# Varying a nanobody against a bacterial DUF1883 protein

A lysine on a loop of the target, a bacterial DUF1883 domain-containing protein, sits among the acidic and aromatic side chains of a nanobody. Here we mutate that nanobody and compare each candidate with the parent, meaning the best design so far. All structures and binding outcomes are computational estimates, and none has been measured.

Target sequence: MNHLNNEFDADAGDVAEVTLDRAANVLLMDSSNYDNYKQGRKYRYYGGYATKSPVRLAVPKHGHWHVVVDLGGGPGQVRASTRLLSGASV

Starting nanobody: EVKLVESGGGLVQPGGSLRLSCAASGFTFSIYNMGWYRQTPGKQRDLVADIQPSGTKFYGDSVKGRFTISRDNTKNTVYLQMNSLKPEDTAVYYCAAEDGFDGDEDYWGQGTQVTVSS

Numbering runs sequentially along each chain and follows no antibody scheme. The target's lysine, Lys42, forms salt bridges with the binder's Asp50 and Glu98, hydrogen bonds to its Tyr37, and rests against its Leu47 and Phe58. Nearby, target Arg44 pairs with binder Glu98 and Asp106, while binder Phe101 reaches a patch that includes target Tyr46 and Trp65.

## Asn33 to Asp

Binding after mutating the binder's Asn33 to Asp is predicted to be stronger. In CDR1, the asparagine only grazes target Tyr45, whereas the aspartate hydrogen bonds to it and lies against it. A carboxylate is a good acceptor for a tyrosine hydroxyl, which may explain the gain, even though binder Glu98 loses its packing against target Arg44. This candidate becomes the parent.

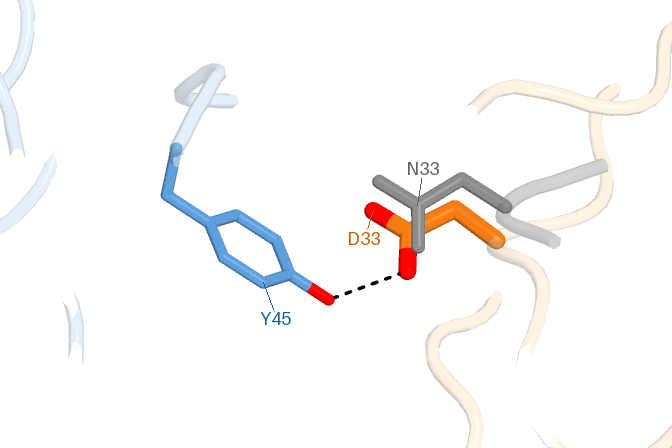
Asn33 to Asp beside target Tyr45, with the old side chain in gray, the new one in orange and the target in blue. These views use one predicted model apiece and draw its polar contacts as dashes; the text counts only contacts that most of the models share.

## Phe101 to Ile

With Phe101 changed to Ile, the nanobody is expected to be a superior binder. In the parent, this CDR3 phenylalanine touches target Asp30, Lys61 and Trp65, and its backbone hydrogen bonds to Arg44. Isoleucine keeps Trp65 and settles against target Met29, Arg44, Tyr45 and Tyr46.

Binder Gly100 also gains a backbone-to-backbone hydrogen bond with target Tyr45, and Glu98 again lies along Arg44. The smaller, branched side chain probably lets CDR3 seat more closely. Ile101 is carried forward.

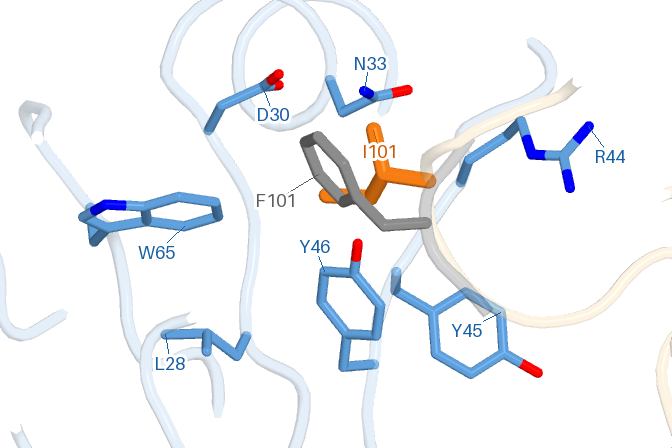
Phe101 to Ile among target residues including Arg44, Tyr45, Tyr46 and Trp65.

## Asp106 to Tyr

Mutating Asp106 to Tyr should make binding much weaker. The CDR3 aspartate forms a salt bridge with target Arg44. Tyrosine leans on that arginine and hydrogen bonds to it and to Lys42, but carries no charge. Meanwhile, binder Gly100 loses its backbone hydrogen bonds and Glu98 its packing on Arg44. Neutral contacts seem a poor exchange for the charge pair, and the parent keeps Asp106.

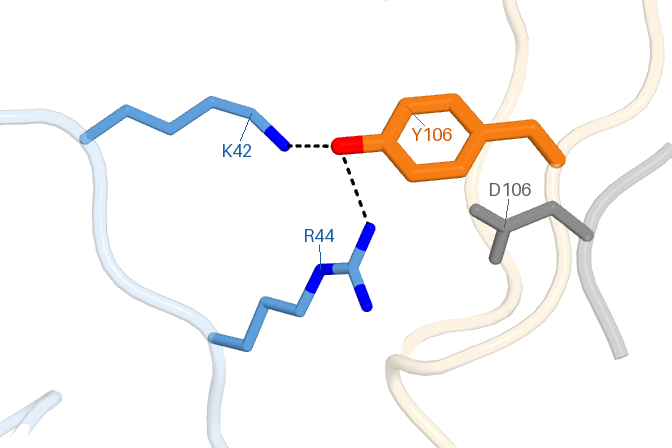
Asp106 to Tyr with target Lys42 and Arg44.

## Asp102 to Lys

For Asp102 to Lys, the predicted outcome is a large loss of affinity. This CDR3 aspartate only skims target Arg44 and Tyr46, and lysine only skims Tyr46, so direct contacts explain little. However, binder Gly100 loses its bond to Arg44, and Ile101 comes away from target Met29 and Arg44. A positive charge near an already basic target loop may unsettle its neighbors. The parent stands.

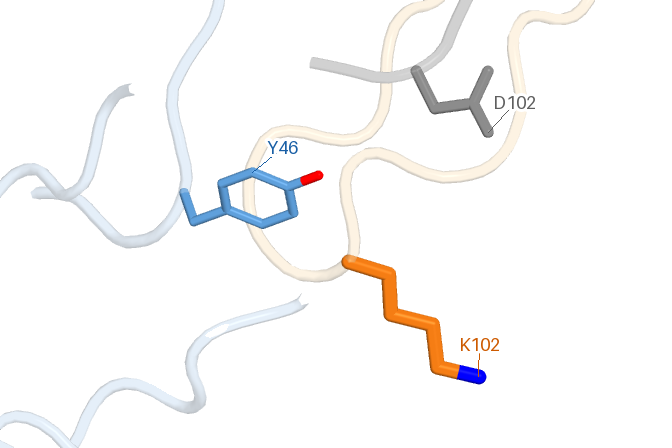
Asp102 to Lys near target Tyr46, with the old binder laid onto the new pose.

## Asp50 to Phe and Glu98 to Asp

Binding after mutating both Asp50 to Phe and Glu98 to Asp is computed to be far weaker. In the parent, Asp50 in CDR2 and Glu98 in CDR3 share target Lys42, and Glu98 also pairs with Arg44. The candidate cannot be placed reliably on the target, so its contacts are unknown. Removing one acid and shortening the other plausibly leaves the lysine poorly paired, but this candidate cannot separate the effects. Neither mutation is kept.

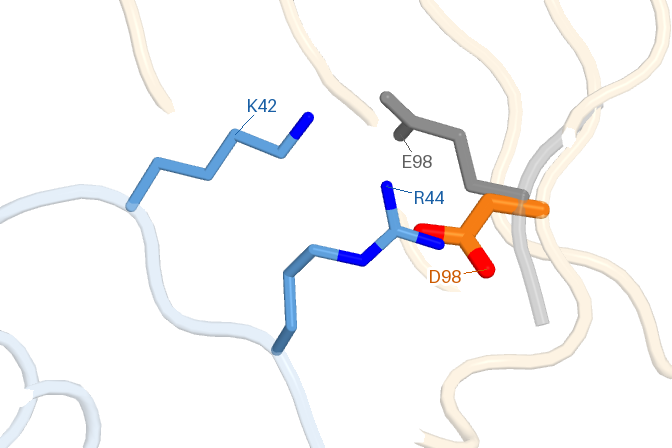
Glu98 to Asp with target Lys42 and Arg44, the candidate laid onto the parent's pose.

## Ile101 to Trp and Gly103 to Asn

With Ile101 to Trp and Gly103 to Asn installed in CDR3, the nanobody is modelled as a markedly inferior binder. Tryptophan touches target Tyr46, Lys61 and Trp65, giving up isoleucine's contacts with Met29, Arg44 and Tyr45. Position 103 hardly meets target Arg44 either way. The tryptophan resembles the earlier phenylalanine, suggesting that large rings fit poorly, although losing a flexible glycine could also matter. Both mutations are dropped.

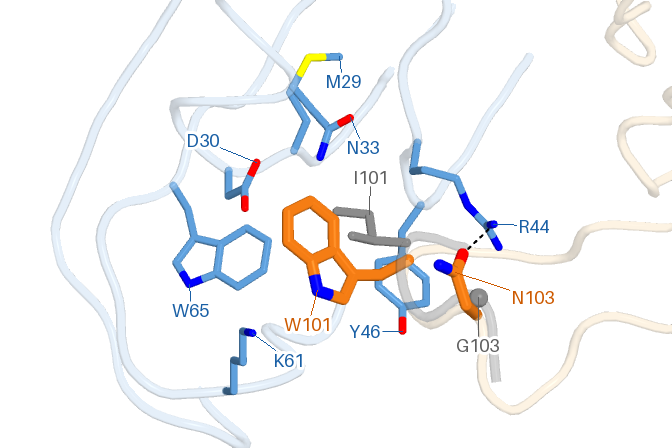
Ile101 to Trp and Gly103 to Asn with target residues including Arg44, Tyr46, Lys61 and Trp65.

## Glu98 to Asp

Introducing Glu98 to Asp alone should weaken binding greatly. The parent's glutamate bridges target Lys42 and Arg44, whereas this candidate has no dependable bound arrangement. Aspartate has the same charge but is one methylene shorter, so reach is the likely problem. This mutation is enough for a large predicted loss, which leaves the separate effect of Asp50 to Phe unknown. Glu98 stays.

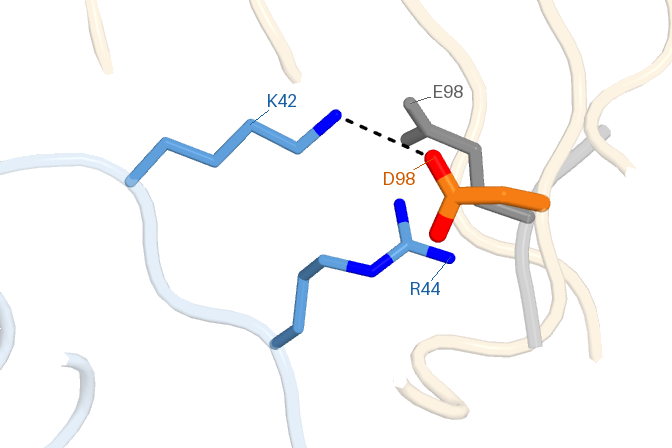
Glu98 to Asp beside target Lys42 and Arg44.

## Gln52 to Arg

The prediction for Gln52 to Arg is a loss of affinity. In CDR2, glutamine hydrogen bonds to target Tyr43 and rests against it. Arginine does the same, while also bonding to that residue's backbone and touching Tyr45. Elsewhere, though, binder Phe58 leaves target Gly40, and Gly100 loses its backbone bond with Tyr45. The longer, positive side chain may gain local contacts at the expense of overall fit. The parent is unchanged.

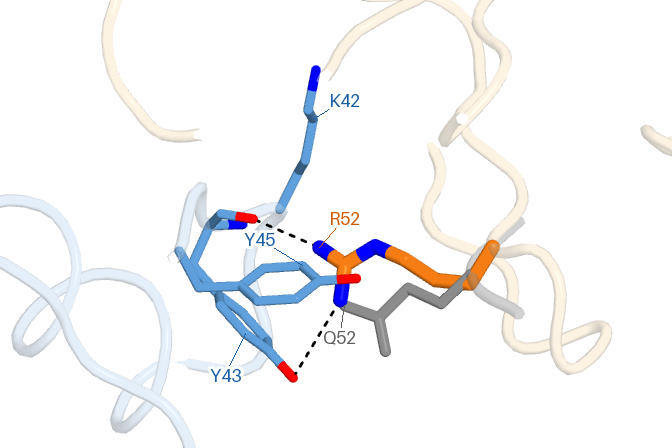
Gln52 to Arg with target Lys42, Tyr43 and Tyr45.

## Gln52 to Val

Binding after changing Gln52 to Val is predicted to be much weaker. Valine makes no lasting contact with the target, so the hold on Tyr43 disappears, and the bond from framework Tyr37 to target Lys42 goes too. Taken with the arginine result, this suggests that the position suits a neutral, polar side chain long enough to reach Tyr43. Gln52 remains.

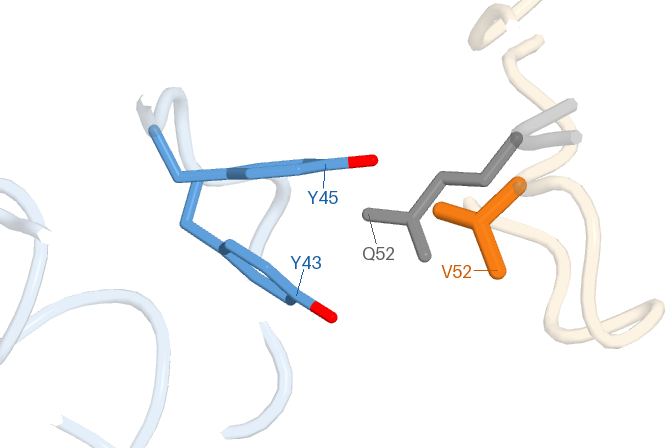
Gln52 to Val near target Tyr43 and Tyr45.

## Glu98 to Trp

With Glu98 changed to Trp, the nanobody is expected to be a far poorer binder. No trustworthy pose emerges to compare with the parent's. Tryptophan cannot reproduce glutamate's salt bridges to target Lys42 and Arg44, and its bulk may be hard to accommodate. Alongside the aspartate result, this points to a need for both charge and length. The mutation is discarded.

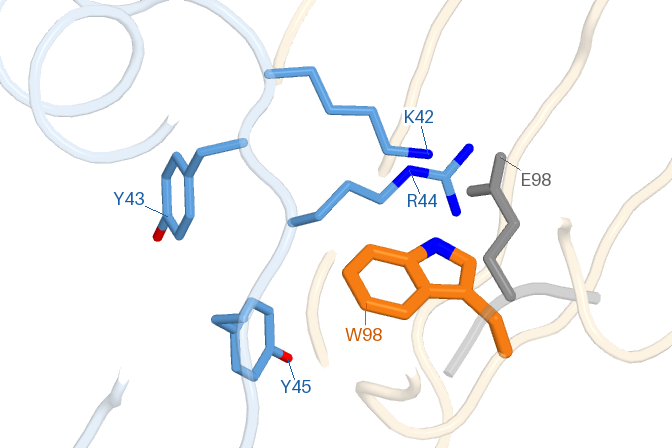
Glu98 to Trp with target Lys42, Tyr43, Arg44 and Tyr45.

## Ile31 to Ser and Pro53 to Ile

Adding Ile31 to Ser and Pro53 to Ile together should make binding tighter. The contacts do not explain why. Position 31 in CDR1 has no persistent target contact before or after, and position 53 in CDR2 only brushes target Tyr45 in both. Binder Glu98 even loses its salt bridge with Arg44, and Gly100 its backbone bond with Tyr45. A change in loop shape is possible, but neither mutation can be credited alone. Both enter the parent.

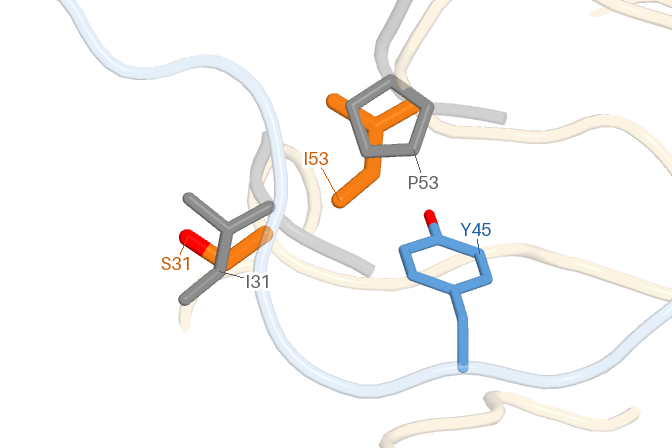
Pro53 to Ile and Ile31 to Ser, shown with target Tyr45.

## Ile101 to Asp

For Ile101 to Asp, the computed outcome is a steep fall in affinity. In the current parent, isoleucine nestles among target Met29, Asp30, Arg44, Tyr45, Tyr46 and Trp65. With aspartate the pose shifts. The new side chain touches and hydrogen bonds to Tyr46 and forms a salt bridge with target Lys61, but it also lies near the negative Asp30. Repulsion and lost nonpolar contact probably outweigh the new bonds, and Ile101 stays.

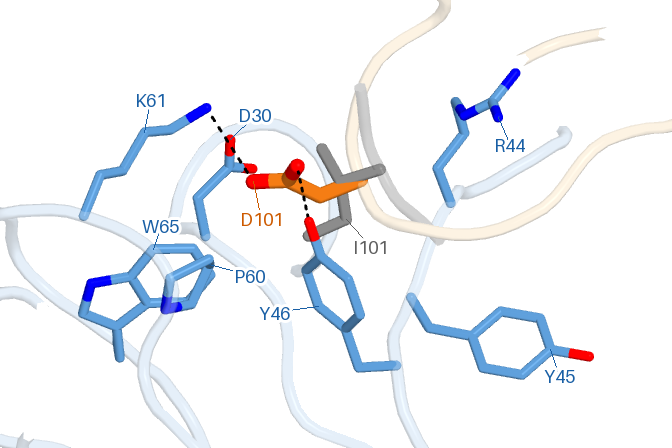
Ile101 to Asp among target residues including Asp30, Tyr46, Lys61 and Trp65.

## Ile101 to Gln

Binding after mutating Ile101 to Gln is modelled as weaker. Glutamine hydrogen bonds to target Asp30, including its backbone, and to the target's own Asn33, while its backbone bonds to Tyr46. It still lies against Asp30, Arg44 and Tyr46, but no longer against Met29, Tyr45 or Trp65. Being neutral may make it less costly than aspartate, yet polar bonds apparently cannot replace isoleucine's hydrophobic fit. The parent is retained.

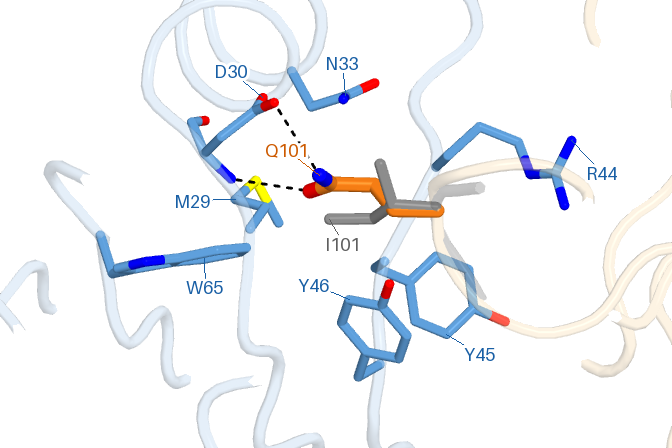
Ile101 to Gln with target residues including Met29, Asp30, Asn33 and Tyr46.

## Gly100 to Tyr

With Gly100 changed to Tyr, the nanobody is predicted to be a much worse binder. This CDR3 position keeps its backbone hydrogen bond to target Arg44, the new ring meets target Tyr46, and binder Glu98 regains its salt bridge with Arg44. These contacts do not account for the loss. Perhaps the loop needs a backbone shape that glycine adopts more easily. Gly100 is kept.

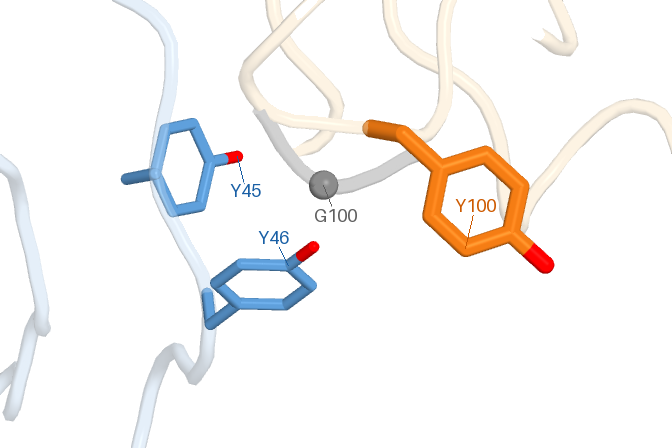
Gly100 to Tyr beside target Tyr45 and Tyr46.

## Phe58 to Asp

Mutating Phe58 to Asp should make binding far weaker. The CDR2 phenylalanine spreads across target Gly40, Arg41, Lys42 and Tyr43, and without it the binder's placement becomes uncertain. Although an acid might seem suited to this basic stretch, the ring's broad surface probably matters more here than added charge. Phe58 remains in the parent.

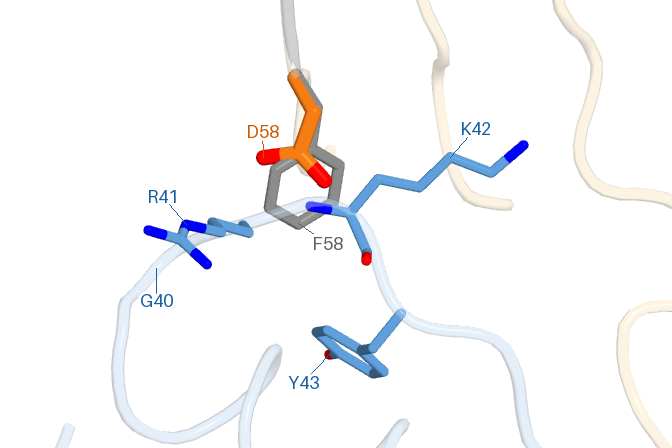
Phe58 to Asp with target Gly40, Arg41, Lys42 and Tyr43, the candidate laid onto the parent's pose.

## Asp50 to Glu and Ile101 to Val

For Asp50 to Glu combined with Ile101 to Val, the expected outcome is a large loss of affinity. Glutamate preserves the salt bridge and close contact with target Lys42. Valine, only one carbon smaller than isoleucine, keeps just Tyr46 from the target patch spanning Met29 to Trp65. The lost packing is a plausible cause, but the longer acid could also displace the binder, and neither mutation is tested alone. Neither is carried forward.

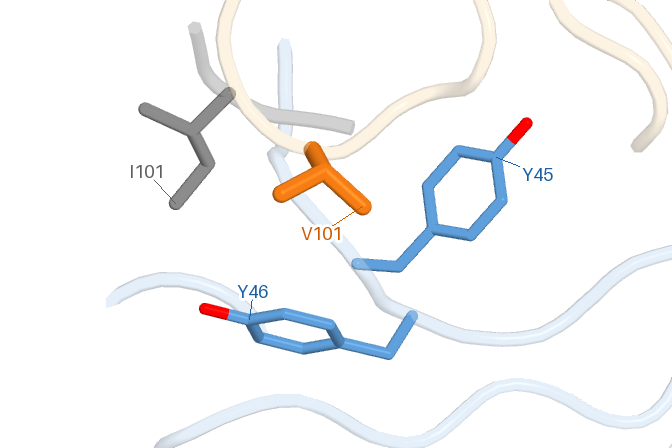
Ile101 to Val near target Tyr45 and Tyr46, with the old binder laid onto the new pose.

## Asp33 to Tyr

Binding after changing Asp33 to Tyr is computed to be much weaker. The parent's aspartate sits against target Tyr45 and hydrogen bonds to it, whereas the candidate yields no reliable complex to inspect. Since both asparagine and aspartate are accommodated here, tyrosine may simply be too large. Asp33 stays.

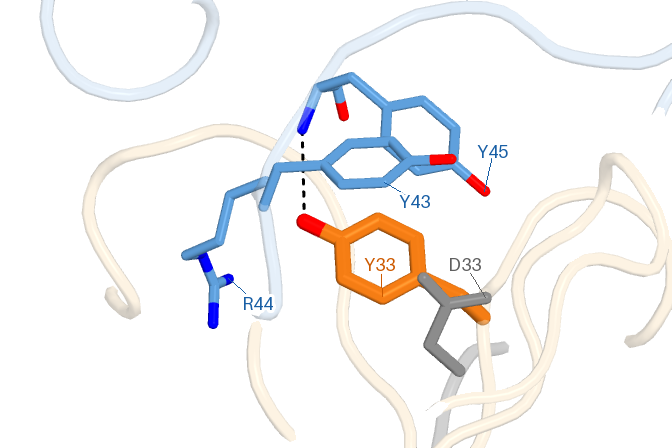
Asp33 to Tyr with target Tyr43, Arg44 and Tyr45.

## The resulting design

The best design of the series carries Ile31 to Ser, Asn33 to Asp, Pro53 to Ile and Phe101 to Ile. Its predicted binding is far better than that of the starting nanobody, and its interface is modelled with confidence.

Final nanobody: EVKLVESGGGLVQPGGSLRLSCAASGFTFSSYDMGWYRQTPGKQRDLVADIQISGTKFYGDSVKGRFTISRDNTKNTVYLQMNSLKPEDTAVYYCAAEDGIDGDEDYWGQGTQVTVSS

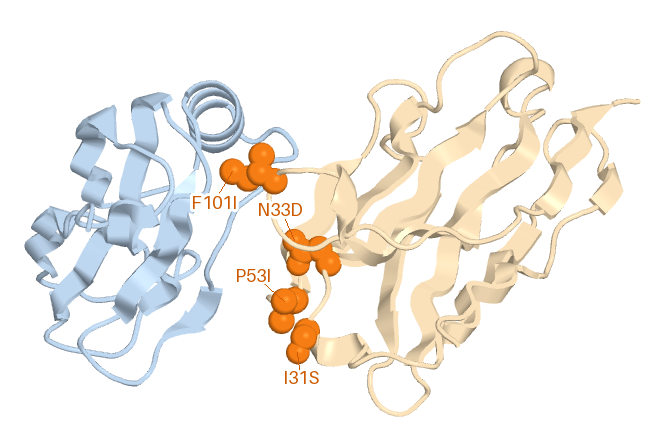
The whole final complex, with the target in pale blue, the binder in pale orange and the side chains that differ from the start as orange spheres.

## What this target wants from a binder

The predictions favor well-placed acids facing the target's basic loop: binder Asp50 and a full-length Glu98 for target Lys42, and Asp106 for target Arg44. The binder's Tyr37, Leu47 and aromatic Phe58 complete the lysine's surroundings. The target's tyrosines appear to suit modestly sized polar partners, with binder Gln52 serving Tyr43 and Asp33 serving Tyr45.

In CDR3, the predictions favor glycine at position 100 and isoleucine at 101, whose branched hydrocarbon fits between target Met29, Trp65 and the stretch from Arg44 to Tyr46. Binder Ser31 and Ile53 are favored as a pair, for reasons the contacts leave open.

They disfavor shortening or removing the acid at binder position 98, replacing the one at 106 with a neutral ring, and adding positive charge at 52 or 102. They also argue against bulky rings at 33, 100 or 101, polar side chains at 101, a short nonpolar one at 52, and an acid in place of the ring at 58. Several candidates gain contacts and still lose predicted affinity, so judge each mutation by what happens across the whole interface.